The target is a YCII-related domain-containing protein from Gammaproteobacteria.

Target sequence: MLHAVTLTYLRHEEDIARHLDAHKQWLIRGFKEERIIFAGPLSNGSGGYILFHSDNSDSVHHFLKDDPFVEHNVVSVSLVSIEPALCSKDFPEKWSGESKAI

Starting binder sequence: SVLDLTWKEYRALIEEAYEKYKDGTDEEVFNFFYNELLRIAKERDKNGGKLTEDDLALVTMSASYDLAQYRKYKAKQQ

A model of the two together, with the target as the first chain:
Amino acid sequence: MLHAVTLTYLRHEEDIARHLDAHKQWLIRGFKEERIIFAGPLSNGSGGYILFHSDNSDSVHHFLKDDPFVEHNVVSVSLVSIEPALCSKDFPEKWSGESKAI
Amino acid sequence: SVLDLTWKEYRALIEEAYEKYKDGTDEEVFNFFYNELLRIAKERDKNGGKLTEDDLALVTMSASYDLAQYRKYKAKQQ
């Protein structure tokens, strides 16, 4: 199962910067624990996007609670859980679930 | 961490990138941030500048973040 997370900034740049280092450390942990597939800034500058791989959304919610941006109300969180049905041929099998390659 | 920059330090890097590379490619601007952040991380490292794999991941992540913020800054200058 994949989980699409959008983080939307609630604070000004200076307040965001105050928690940014701790947020980056949390992201590094998510990558090292193979929870996060990719992450990046939204192109409109309003926040960030994180794609998770997990068997259930409760695991993602618990990990998100440890994000300093969430803990300090720097962002609001939107989470959408996705059962992967179709994927590109080159999409890594470890994250594709039972999806069918096209 | 070795890259826990203040708002002033962060802003100074963005402004320097603009001054030096406003006509540069995104790759040139990323490399500027990467090299500056790497230098700062080595200077602050308590183990004589021997950065860990986690520290190097932090440099890469920080340079990507700074490039995104640089794009917003540059757009406002135009």

All structures and effects on binding described here come from computer prediction, not from laboratory measurement.

The first design makes two edits in the binder's third helix, S62→F and Y65→F. Put simply, the pair is predicted to make the binder stick to the target much less tightly. In the starting design, S62 hydrogen-bonds to the target's K24, while Y65 rests against L20 and K24. The variant has no reliable placement on the target. Both edits remove a hydroxyl and one adds considerable bulk, but their effects cannot be separated.

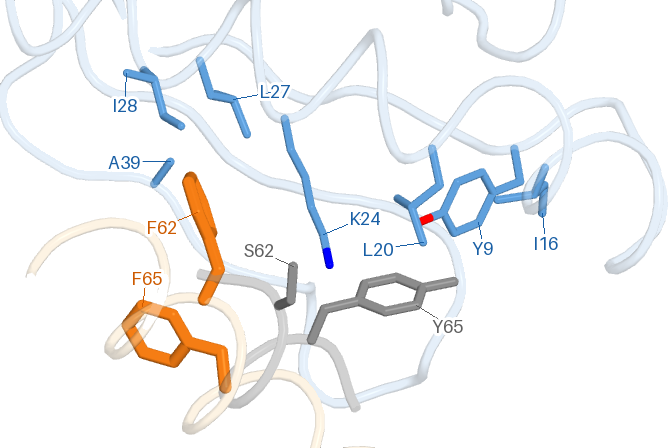
S62→F and Y65→F near the target's I16, L20, K24 and L27, with old side chains in gray, new ones in orange and target residues in blue. Throughout, dashed lines are the polar contacts of just the one model drawn; the description keeps to bonds found in a majority of the models.

The next design tries S62→E alone. Following this edit, the modelled complex is far less stable. A glutamate might seem a natural partner for the target's K24, yet no convincing bound arrangement emerges. The site may lack room for a longer side chain, or may shield a charge from water without adequately compensating it.

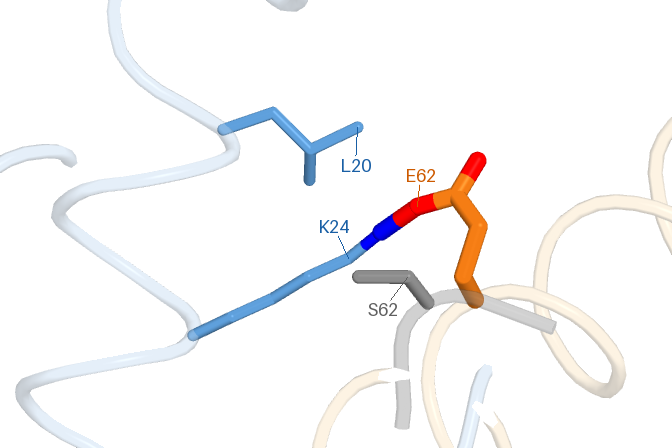
S62→E beside the target's L20 and K24.

Y65→V puts a small, branched side chain in the third helix. Given this edit, the model would expect diminished binding. Valine still touches the target's L20 and K24, as tyrosine does, so the partners are unchanged. The broad aromatic ring probably covers the leucine and the lysine's hydrocarbon stem more fully.

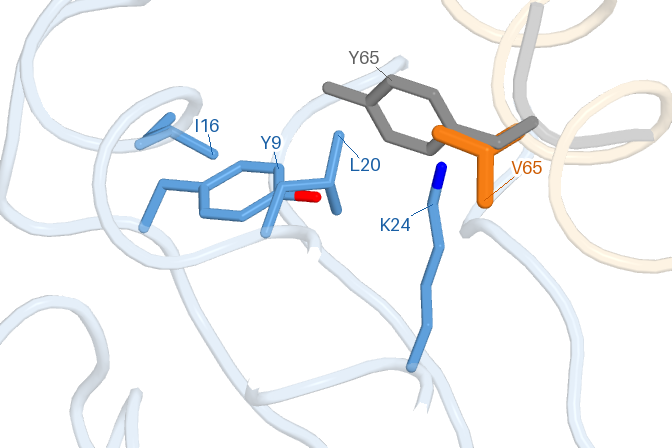
Y65→V with the target's Y9, I16, L20 and K24.

Another design combines D4→P, in the binder's opening loop, with S62→P. These edits are predicted to loosen the binder's hold greatly. D4 originally lies against the target's D21 and S62 bonds to K24, but the variant's position is too uncertain to assign contacts. Proline lacks a backbone NH and tends to disrupt a helix, which makes position 62 a suspect, although neither edit is tested alone.

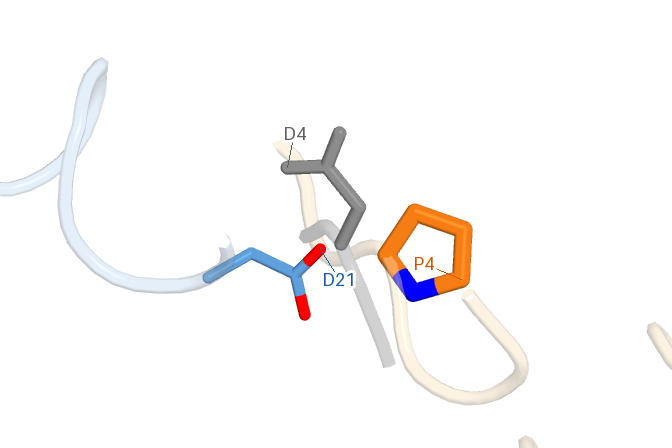
D4→P near the target's D21, with the variant laid onto the earlier design's pose.

S62→D introduces a shorter acid than glutamate. With it, the computed complex is much less stable. Serine's hydrogen bond to the target's K24 gives way to no dependable binding geometry. Since both acids fare badly, length alone is an unlikely explanation, and the site appears to prefer a small, neutral polar group.

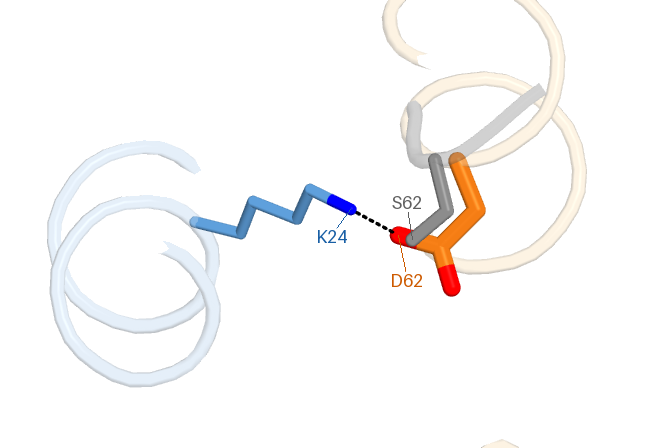
S62→D beside the target's K24.

In the opening loop, the next edit is L3→E. The model expects weaker binding. Leucine only grazes the target's D21, whereas glutamate lies against it and hydrogen-bonds to Q25. Farther away, the binder's S64, Q69 and R71 gain contacts with the target's P41, G45 and S43. However, the binder's S1 loses its hydrogen bonds to D21, and that loss may outweigh the additions.

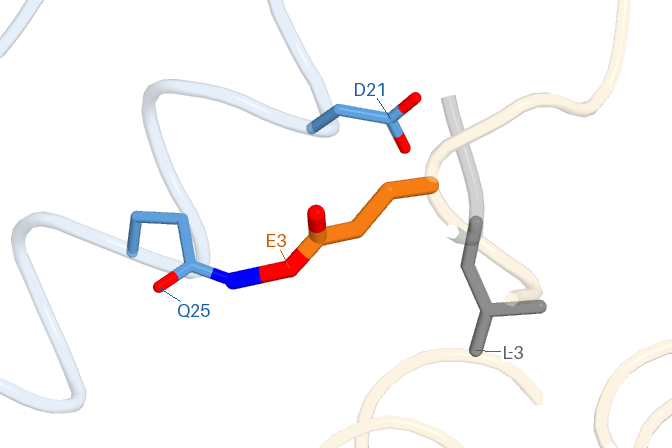
L3→E with the target's D21 and Q25.

L58→A is then paired with S62→D, both in the third helix. Put simply, this binder is predicted to stick far less tightly. L58 normally covers the target's K24 and I28, close to the bond from S62, and the variant finds no trustworthy fit. S62→D is already very damaging alone, so the result says little about L58, except that shrinking it does not rescue the aspartate.

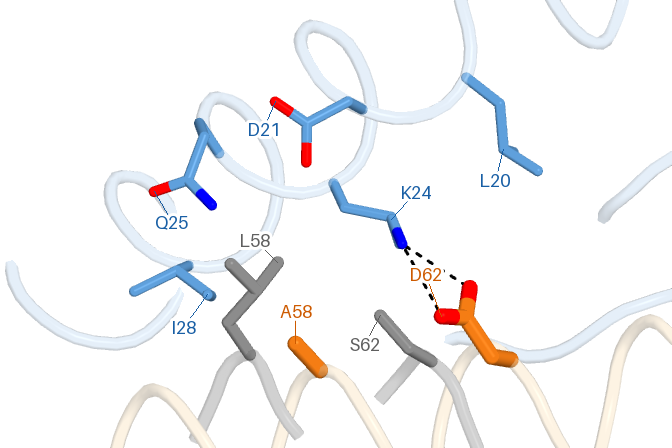
L58→A and S62→D near the target's L20, K24, Q25 and I28.

M61→D changes another residue of the third helix. Following this edit, the predicted stability of the complex falls sharply. Methionine nestles against the target's K24, L27 and I28, while the aspartate variant cannot be positioned with confidence. A short, charged side chain is presumably a poor substitute for a flexible, nonpolar one on this largely greasy patch.

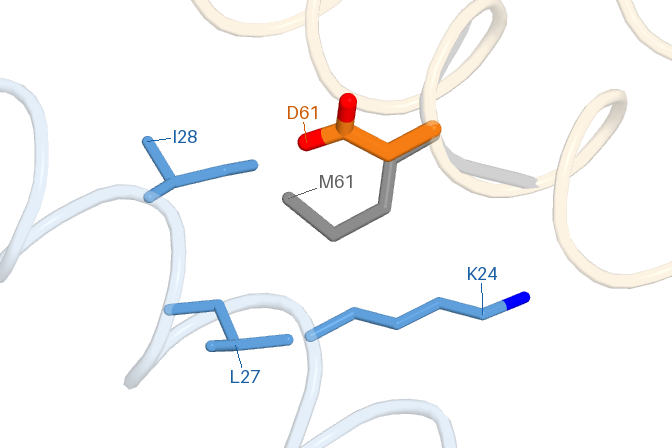
M61→D near the target's K24, L27 and I28, with the variant laid onto the earlier design's pose.

In the binder's first helix, the next design makes W7→H. Given this edit, binding is expected to be diminished. Both rings lie against the target's E13 and E14, but histidine offers less surface, and the binder's S1 also loses its backbone hydrogen bond to D21. The larger indole may cover the glutamates' carbon stems better and help seat the nearby loop.

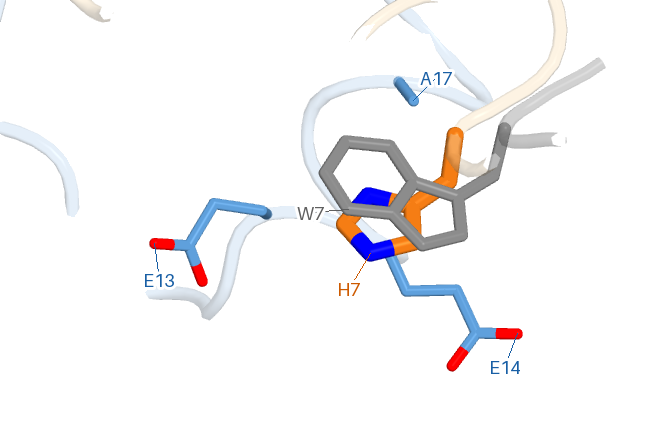
W7→H with the target's E13, E14 and A17.

D4→Y returns to the opening loop. This edit is predicted to make the binder stick more tightly. Aspartate holds a negative charge close to the target's D21, and tyrosine keeps the contact without the likely repulsion. Elsewhere, the binder's S64 meets P41, and its Q69 and R71 hydrogen-bond to the backbone of the target's G45 and S43, while its D54 stops packing against K32. Similar gains accompany L3→E, so those contacts alone seem insufficient to explain the outcome. Y4 is carried forward in the new running best.

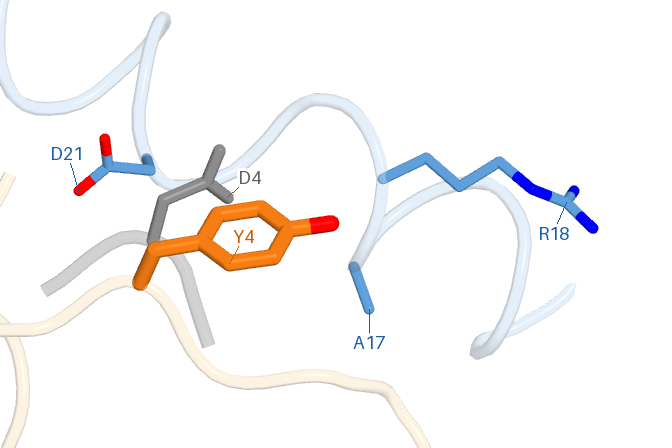
D4→Y with the target's A17, R18 and D21.

The following design places two arginines in the first helix, W7→R and Y10→R. With both, the modelled complex is far less stable. In the running best, W7 lies on the target's E13 and E14, and Y10 covers A17 and L20 while hydrogen-bonding to K24. The variant has no credible docked position. Any attraction between R7 and the glutamates apparently cannot compensate for replacing both rings.

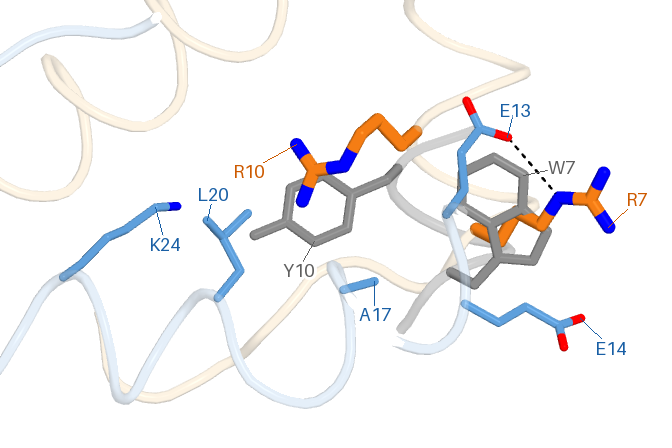
W7→R and Y10→R near the target's E13, E14, A17, L20 and K24.

K76→E reverses a charge near the end of the third helix. Given this edit, the model would expect improved binding. Lysine makes only marginal contact with the target's E13, and glutamate brings a like charge near it. That would ordinarily be unfavorable, so the contacts do not explain the gain. E76 joins Y4 in the running best.

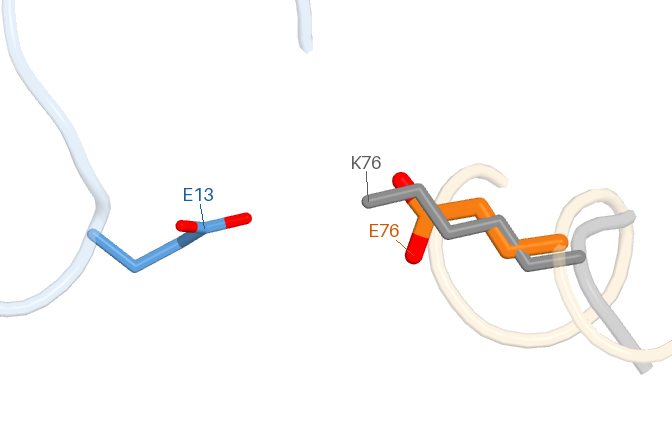
K76→E beside the target's E13.

The next design combines the reversion Y4→D with Q69→M in the third helix. Put simply, the pair is predicted to tighten binding. D4 again sits close to the like charge of the target's D21. Q69, which in the running best only brushes the target's Y9, E13 and G45, becomes a methionine that lies against E13 and G45. The binder's Y65 also reaches the target's I16. Better nonpolar packing is a plausible cause, but neither edit is isolated in this background. Both are kept, so the running best now has D4, M69 and E76.

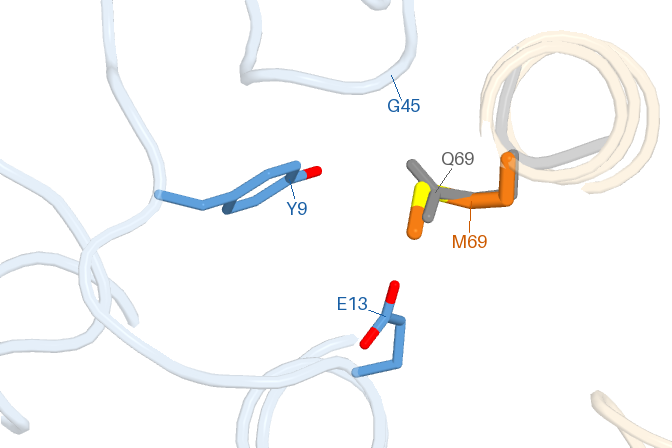
Q69→M with the target's Y9, E13 and G45.

L3→E is tried again, now with S64→I in the third helix. Following these edits, the computed complex is much less stable. Beforehand, L3 skims the target's D21 and S64 sits against P41; afterward, no reliable arrangement is found. Isoleucine may crowd the proline, but L3→E is unfavorable by itself in the starting design and could contribute here too.

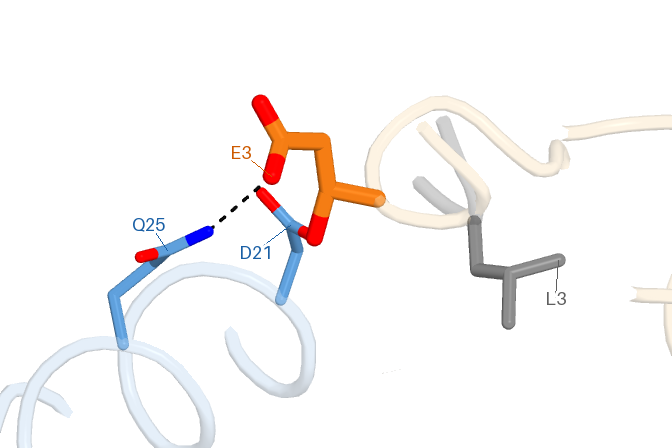
L3→E near the target's D21 and Q25.

L58→I exchanges one nonpolar side chain for its isomer. The model expects essentially unaltered binding. Isoleucine keeps the contacts with the target's K24 and I28, and the binder's D54 also comes to touch I28. This position seems to accept either branching pattern. The running best retains leucine.

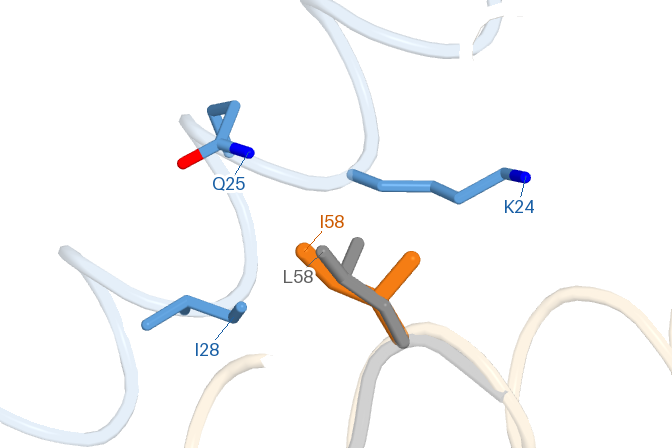
L58→I with the target's K24, Q25 and I28.

A68→L and R71→L add two leucines to the third helix. Together they are predicted to make the binder stick much less tightly. A68 fits against the target's P41, and R71 lies along S43 and hydrogen-bonds to its backbone. The variant's binding mode is uncertain. Crowding at position 68, loss of the bond at 71, or both could be responsible.

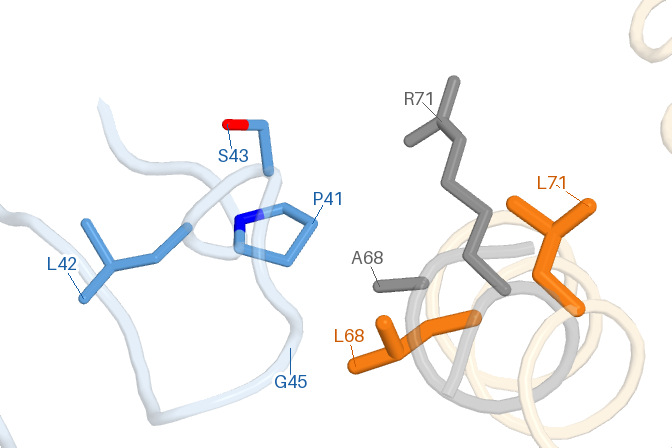
A68→L and R71→L near the target's P41, L42, S43 and G45.

Y10→R is tested alone in the first helix. Following this edit, the modelled complex is less stable. Arginine still touches the target's L20 but loses A17, and tyrosine's hydrogen bond to K24 is replaced by two positive charges in proximity. The binder's M69 also loses contact with the target's E13. A neutral ring with a hydroxyl appears better matched to this mixed surface.

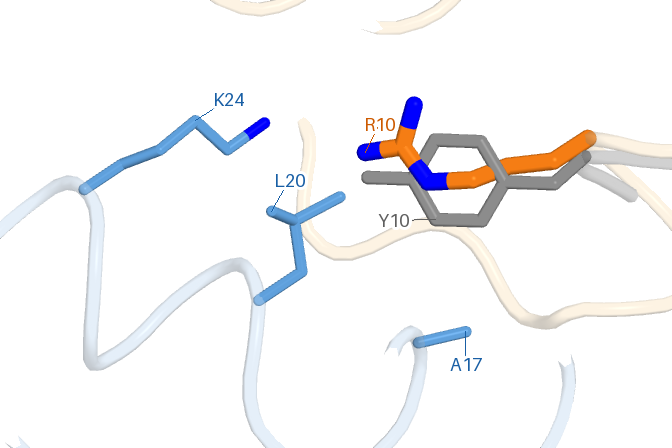
Y10→R with the target's A17, L20 and K24.

The best design overall is the one produced by Y4→D and Q69→M. It differs from the start only by Q69→M and K76→E, and it is predicted to bind far better, with a confidently modelled interface.

Final binder sequence: SVLDLTWKEYRALIEEAYEKYKDGTDEEVFNFFYNELLRIAKERDKNGGKLTEDDLALVTMSASYDLAMYRKYKAEQQ

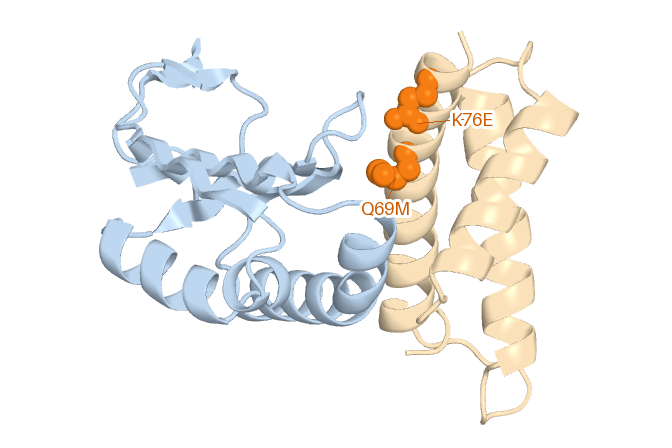
The whole final complex, with the target in pale blue, the binder in pale orange and the side chains that differ from the start as orange spheres.

The predictions favor a binder that covers the target's helical surface from E13 to I28 with aromatic and aliphatic side chains. W7 lies over the target's E13, E14 and A17, Y10 over A17 and L20, and Y65 over I16 and L20. M61 covers K24, L27 and I28, with leucine or isoleucine beside it at binder position 58. The target's K24 appears to prefer neutral hydrogen-bond partners, supplied by Y10 and the small S62.

Around this center, the favored design keeps S1 bonded to the target's D21, and salt bridges from D54 to the target's K32 and from K72 to its E13. Small residues at binder positions 64 and 68 face P41, and R71 bonds to the backbone of S43, though these are not tested singly. M69 and E76 belong to the best combination, the latter without a clear structural reason, and position 4 accommodates either aspartate or tyrosine.

The predictions argue against acids at binder positions 3, 61 and 62, arginine at 10, and smaller replacements for the rings at 7 and 65. On this target, an opposite charge nearby does not by itself make a charged side chain a good choice.